Residue choices in a nanobody against a DUF7674 domain-containing protein from Rhizobium

The target is a DUF7674 domain-containing protein from Rhizobium, shown here as a sequence that may be one domain of it.

Target sequence: MSKDKTNQSSFEFDRSNMFEPLLEADPSFCGMWESFKRTYESDDDELPNYIALAELARHLVQNLETGNTNRFSAVFDVVERWHLTGDPYVKETATIGLLEDLQNTRLHRNTRPEDFLSWLQPETRIWWVKVQEFWTTGKLIR

Starting nanobody: QVQLVESGGGLVQAGGSLRLSCAASGSISGFLIMGWYRQAPGKQRELVAAILFGGRTFYADSVKGRFTLSRDNAKNTVYLQMNSLKPEDTAVYYCNVLLDDYYWGQGTQVTVSS

The two are predicted to dock like this:
Amino acid sequence: MSKDKTNQSSFEFDRSNMFEPLLEADPSFCGMWESFKRTYESDDDELPNYIALAELARHLVQNLETGNTNRFSAVFDVVERWHLTGDPYVKETATIGLLEDLQNTRLHRNTRPEDFLSWLQPETRIWWVKVQEFWTTGKLIR
Amino acid sequence: QVQLVESGGGLVQAGGSLRLSCAASGSISGFLIMGWYRQAPGKQRELVAAILFGGRTFYADSVKGRFTLSRDNAKNTVYLQMNSLKPEDTAVYYCNVLLDDYYWGQGTQVTVSS
């Protein structure tokens, strides 16, 4: 029986609390989050947080499109913390659920995914690049 | 504008199979979420299965192992293969896609007789 432990027992974020700091960073997302919770809160399926992150991506691109970026510094600080101190689920959903969707060119009308770059902190930027590689080569993100 | 048209519903005996199709009349390239919901009489609409941007799929626990999503990008169509059907699968099945907004089909009836 393996005694190796690959997960830290003291992760700052897990599936249940990862959105708490995001709602503080951008309260304008609270309405969508409350609607999401009411629809999916008792579901044990991992799909629900991916749905919420797709909604968040749409929300952030809409704000980018309208120049409503006053909260972006705070939002991307939270995303950086997800990548640094989240458990494996949070780290995966922050990249696959959020960063992939922010690079979805279908969401962008008058903006481009690259317009987010100035807001990305160091760890998020590493994963942003890996997502770009996925779209061009099919290389899995890991 | 995107319009979604479901087909392939019908009456089937328990244990049988059906294949639902959802054809889009506009480009759904770059969708965030595409999938199937169902609504039985007197019940709330519930998620059955979904495909995320990037290809990851999810299924409701009640249909795992029995239902399979697939897509044909050339035909701009998503399929739901439904095997081992049960009377409790009886519902109107709706195709849905999230792009810049939510788009819904009109629904196709599936009836499973005991």

Every structure and every verdict below was computed, and no binding was measured.

The first candidate carried the replacement Y102E in CDR3. It came out far behind the starting design in the prediction, so the start remained the running best. In the start, the binder's Tyr102 packed against the target's Glu55 and hydrogen-bonded to it. With glutamate in its place, the predicted complex no longer settled into a confident arrangement. A likely reason is charge: the new side chain is acidic, and the target residue it would have to face is acidic too.

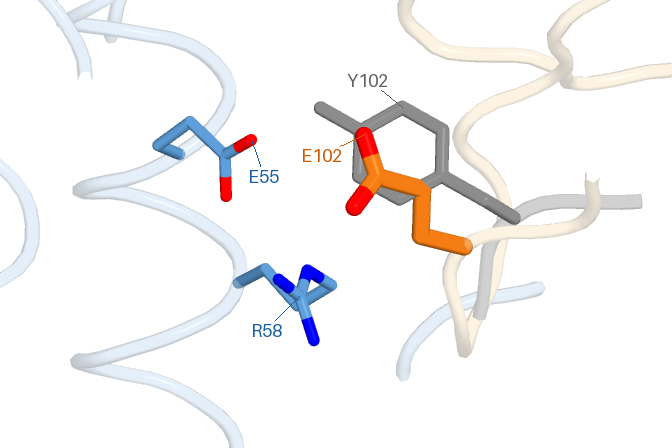
Close-up of Y102E near the target's Glu55 and Arg58, with the old side chain in gray, the new one in orange and the target's residues in blue. Throughout, dashed lines are the polar contacts of just the one model drawn; the text counts only contacts that most of the models share.

The next candidate tested L32I in CDR1. It was predicted to be strongly deleterious, far below the running best, and was not carried forward. The binder's Leu32 had been nestled among the target's Ala54, Arg58, Asp101 and Leu107, a mostly helical patch that offers both greasy surface and the carbon chains of polar residues. Isoleucine is just as hydrophobic and about the same size, yet no reliable pose emerged. Since only the branching of the side chain differs, shape rather than greasiness may be what mattered here.

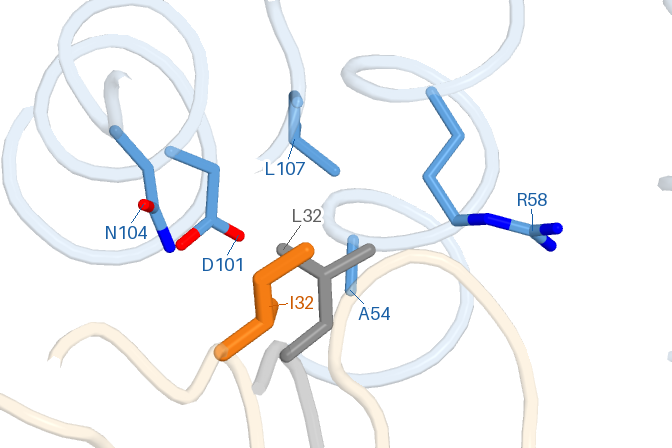
Close-up of L32I with the target's Ala54, Arg58, Asp101, Asn104 and Leu107.

G30I, also in CDR1, followed. This candidate underperformed the running best in silico, and the glycine was kept. Gly30 has no side chain to offer; its contribution was a hydrogen bond from its backbone to the target's Asn104. The isoleucine variant gave no trustworthy placement, so the fate of that bond cannot be read. One plausible explanation is that a bulky, greasy side chain suits poorly a spot bordered by the polar Asn104 and the charged Arg106 of the target.

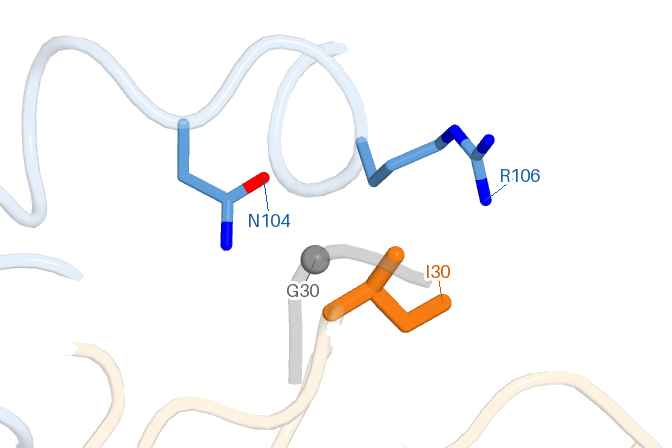
Close-up of G30I beside the target's Asn104 and Arg106.

Position 32 came up again with L32S. Serine was predicted to be deleterious there, and the running best stood unchanged. The leucine's packing against the target's Ala54, Arg58, Asp101 and Leu107 was again the thing at stake, and again the prediction found no dependable pose. Serine is small and polar, so it probably cannot replace the hydrophobic contact that leucine supplied.

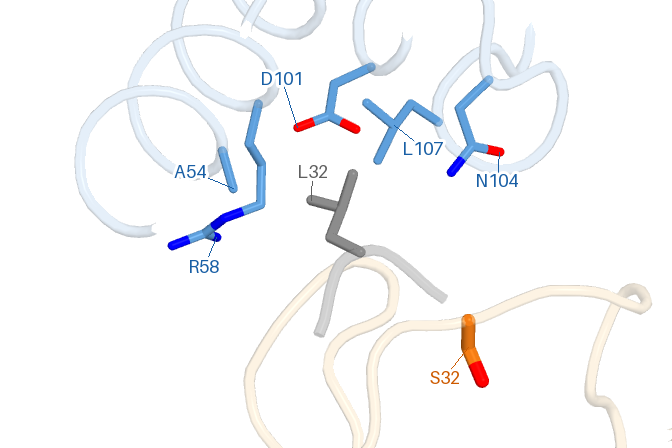
Close-up of L32S, laid onto the earlier design's pose, with the target's Ala54, Arg58, Asp101, Asn104 and Leu107.

In CDR2, the replacement F58Y was predicted to be neutral, about level with the running best, and was not adopted. The binder's Phe58 had packed on the target's Glu46, Leu47 and Tyr50. Tyr58 held no lasting contact with the target, while the binder's own Glu46 now lay near the target's Asp45, an unfavorable pairing of like charges. The contacts alone would suggest a loss, and they do not explain why the candidate held level.

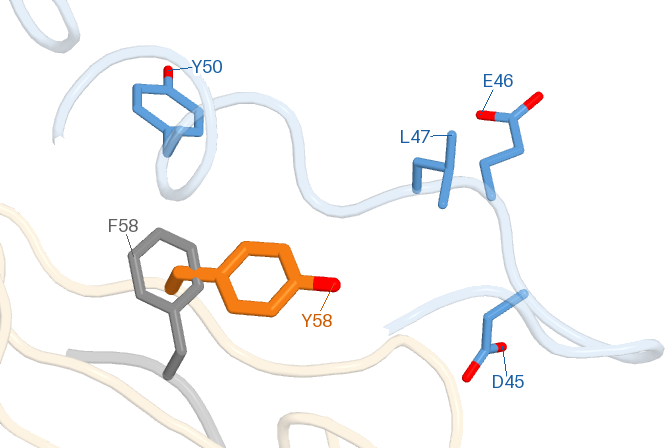
Close-up of F58Y with the target's Asp45, Glu46, Leu47 and Tyr50.

G30S returned to the CDR1 position where isoleucine had been tried. This candidate outperformed the running best in silico and took its place. The backbone hydrogen bond from position 30 to the target's Asn104 survived, and the serine side chain now also packed on the target's Arg106. Elsewhere, the binder's Leu98 gained packing on the target's Ala54, although Ser27 and Ser29 gave up their backbone hydrogen bonds to Arg106. The gain may reflect a side chain small enough to fit and polar enough to sit comfortably beside an arginine.

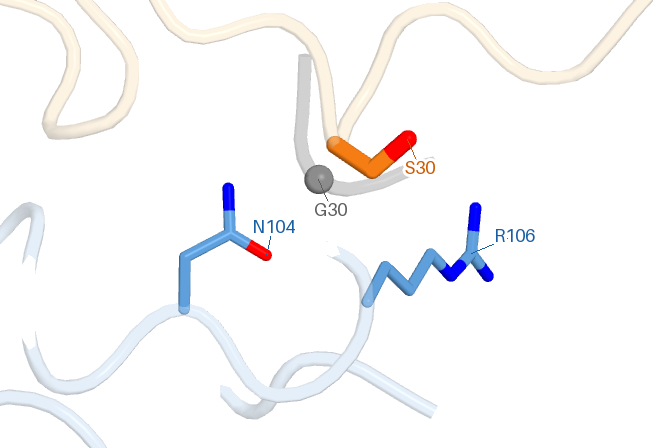
Close-up of G30S beside the target's Asn104 and Arg106.

Two CDR1 replacements were then made together, S27R and S30R. The pair came out far behind in the prediction, and both serines stayed. Ser27 had only grazed the target's Arg106, whereas Ser30 had packed on it and bonded through its backbone to Asn104. With two arginines, no confident complex was predicted. Bringing more positive charge toward the target's Arg106 probably invited repulsion, though the result cannot say which of the two did more harm.

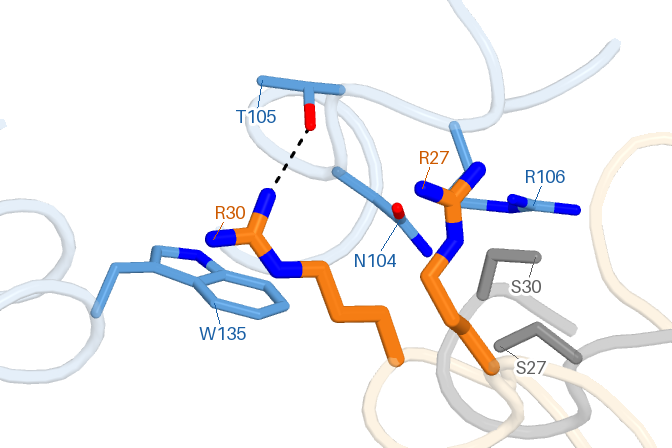
Close-up of S27R and S30R with the target's Asn104, Thr105, Arg106 and Trp135.

Another double candidate joined L32F in CDR1 to L52F in CDR2. It underperformed the running best in silico by a wide margin and was set aside. Leu32 had been packing on the target's Ala54, Asp101 and Leu107, and Leu52 on its Tyr50. Neither phenylalanine could be placed with confidence. Both leucines gave way to larger, flat rings, so crowding is a reasonable guess, but the two effects cannot be separated.

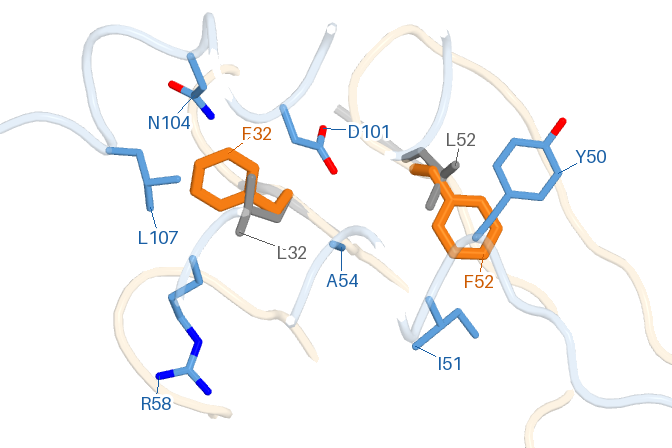
Close-up of L32F and L52F, laid onto the earlier design's pose, with the target's Tyr50, Ile51, Ala54, Arg58, Asp101, Asn104 and Leu107.

I33V made a gentler change in CDR1, and it was predicted to be neutral. The running best kept its isoleucine. Ile33 had packed on the target's Ile51 and Ala54; the shorter valine kept Ile51 but lost Ala54. In partial compensation, the binder's Leu32 picked up contact with the target's Asn104, and Leu99 with its Arg106. Valine is simply a smaller hydrophobic residue, which probably explains both the lost contact and the mildness of the effect.

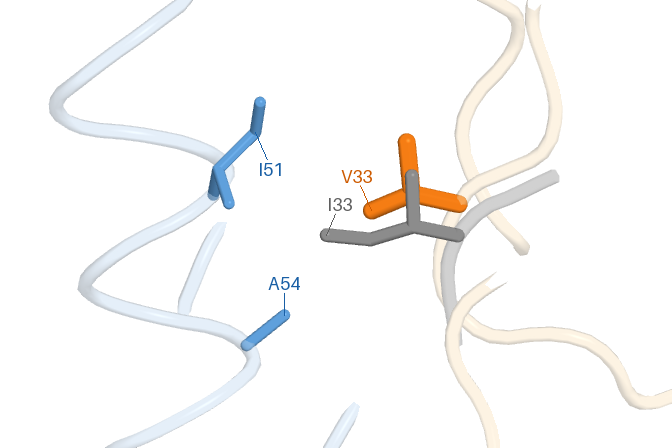
Close-up of I33V with the target's Ile51 and Ala54.

L52W put the largest natural side chain at a CDR2 position. On its own, in this background, it was predicted to be severely deleterious, and leucine was retained. Leu52 had packed on the target's Tyr50. An aromatic partner for a tyrosine sounds attractive, yet the prediction gave no secure pose. Tryptophan's bulk may have been more than the interface, as then arranged, could accommodate.

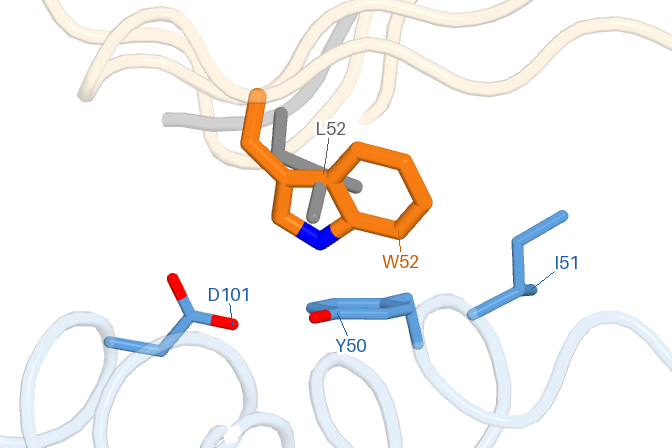
Close-up of L52W with the target's Tyr50, Ile51 and Asp101.

The neighboring CDR2 residue was changed next, by F53H. This candidate came out far ahead in the prediction and became the running best. Phe53 had packed on the target's Glu100, Asn104 and Trp135. His53 kept an aromatic ring against Trp135, added Phe134, and hydrogen-bonded to Glu100. The whole pose shifted as well: the binder's Ser27 and Ser30 gained hydrogen bonds to the target's Arg106 and Phe31 packed on it, while Tyr37 lost its contacts with Tyr40 and Phe58 its packing on Tyr50. A ring that can also form polar bonds plausibly suits a site where acidic and aromatic residues meet, but the shift makes it hard to credit the histidine's own contacts alone.

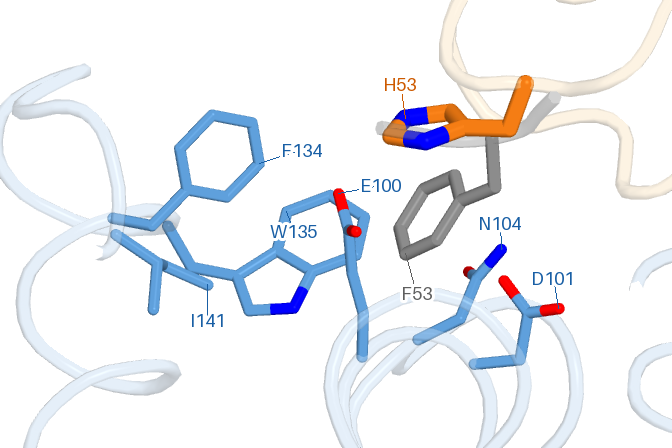
Close-up of F53H with the target's Glu100, Asp101, Asn104, Phe134, Trp135 and Ile141.

R56V, in the same loop, was predicted to be deleterious, and the arginine stayed. In the running best, Arg56 formed a salt bridge with the target's Glu92 and packed on its Tyr50. Val56 kept no steady contact with the target, and the binder's His53 also lost its packing on Phe134. The simplest reading is that an uncharged valine cannot answer the negative charge of Glu92.

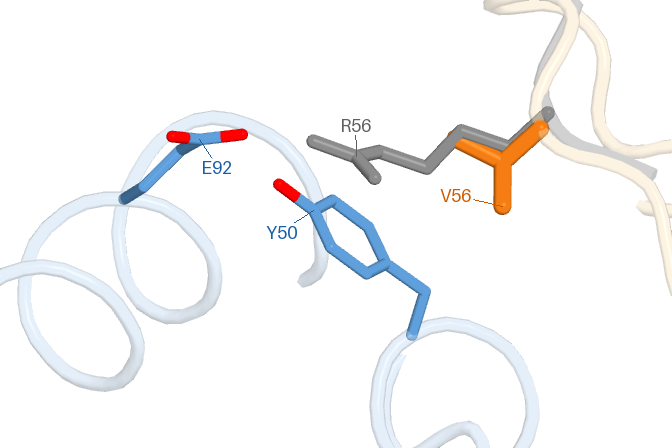
Close-up of R56V with the target's Tyr50 and Glu92.

Y102Q revisited the CDR3 tyrosine with a side chain that is polar but uncharged. It fell far behind the running best in silico and was dropped. Tyr102 was still hydrogen-bonded to the target's Glu55, and with glutamine no confident pose remained. Glutamine can form hydrogen bonds too, so the missing aromatic ring may be what counted.

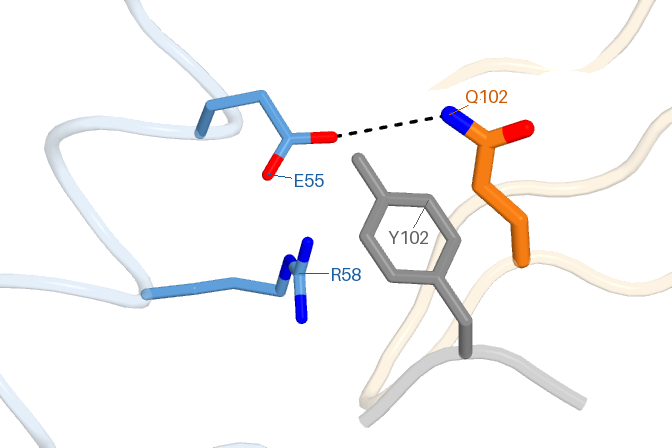
Close-up of Y102Q with the target's Glu55 and Arg58.

The CDR2 replacements L52W and T57I were then introduced together. The pair was predicted to be beneficial and became the running best. Leu52 had packed on the target's Tyr50 and Ile51; Trp52 packed on Tyr50, Ile96 and Gly97. Thr57 had no steady contact before, and Ile57 made only a glancing one with Tyr50. His53 changed partners, gaining Ile96, a hydrogen bond to Asp101 and packing on Glu100, while releasing Phe134 and Trp135. The binder's Asp100 also lost a backbone hydrogen bond to the target's Gln62. Tryptophan's broad hydrophobic surface may account for the new reach. Yet L52W had failed alone in an earlier background, and whether the shifted pose, Ile57 or both made it acceptable was not isolated.

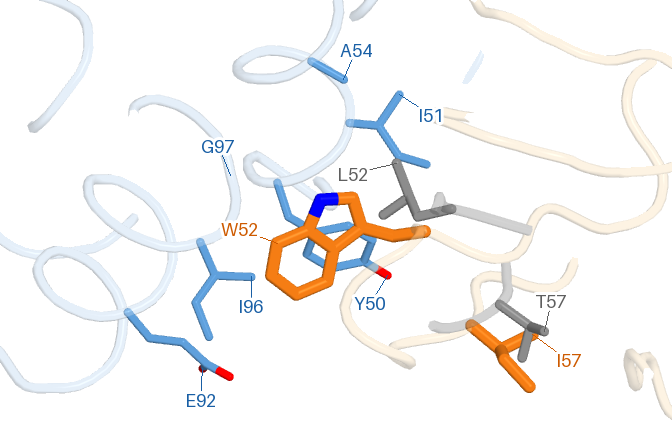
Close-up of L52W and T57I with the target's Tyr50, Ile51, Ala54, Glu92, Ile96 and Gly97.

F58Y was tried again, now in the altered pose. This time it came out behind in the prediction, and phenylalanine was kept. Phe58 had packed on the target's Tyr40, Ser42 and Pro48; Tyr58 held Tyr40 and Pro48 but not Ser42. The binder's Lys64 also lost its salt bridge with the target's Asp44. The added hydroxyl brought no new contact to pay for these losses, which may be why the exchange was unfavorable here.

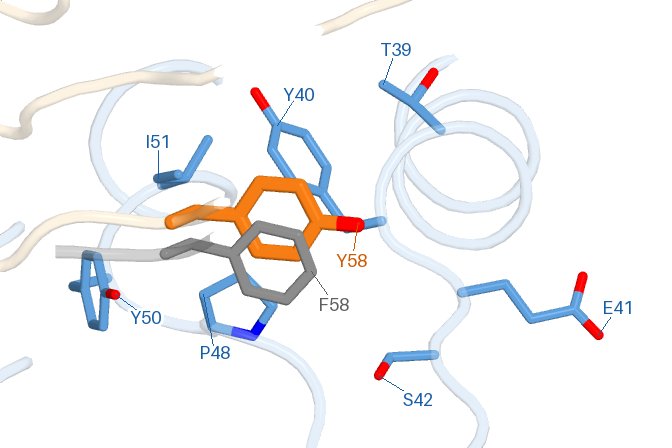
Close-up of F58Y with the target's Thr39, Tyr40, Glu41, Ser42, Pro48, Tyr50 and Ile51.

The overall best is therefore the nanobody carrying G30S, F53H, L52W and T57I, predicted to be far better than the start, with a confident modelled interface.

Final nanobody: QVQLVESGGGLVQAGGSLRLSCAASGSISSFLIMGWYRQAPGKQRELVAAIWHGGRIFYADSVKGRFTLSRDNAKNTVYLQMNSLKPEDTAVYYCNVLLDDYYWGQGTQVTVSS

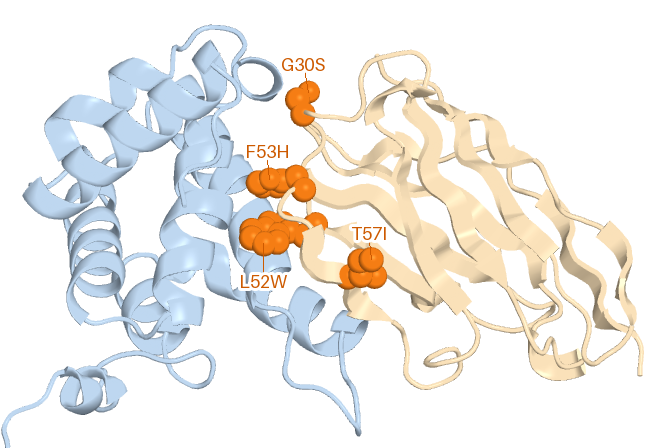
The whole final complex, with the target in pale blue, the binder in pale orange and the side chains that differ from the start as orange spheres.

What this target seems to want is a hydrophobic core ringed by well-matched charge. At position 32 the predictions favor leucine, which sits against the target's Ala54, Asp101 and Leu107; isoleucine and serine both failed there, and phenylalanine failed in a pair. Position 33 needs a modest hydrophobic residue, and isoleucine or valine will serve. Position 102 favors tyrosine facing Glu55, since neither an acid nor glutamine replaced it. Position 56 favors arginine, which pairs with Glu92. Position 30, near Asn104 and Arg106, favors a small polar serine over glycine or a bulky isoleucine, and extra arginines in this stretch are best avoided.

In CDR2, histidine at 53 is strongly favored over phenylalanine, beside the acidic Glu100 and Asp101. Tryptophan at 52 is favored only in the company of His53 and Ile57, so it should not be treated as a safe change by itself. Phenylalanine at 58 is the better choice in the final pose, although tyrosine was tolerated in the first one. Lys64 and Asp100, never varied, form predicted salt bridges with the target's acidic Asp44 and Asp45 and with its Arg109, and seem worth keeping. The broader advice is to match charges, to avoid acids near Glu55, and to judge a large side chain in the pose it will actually occupy.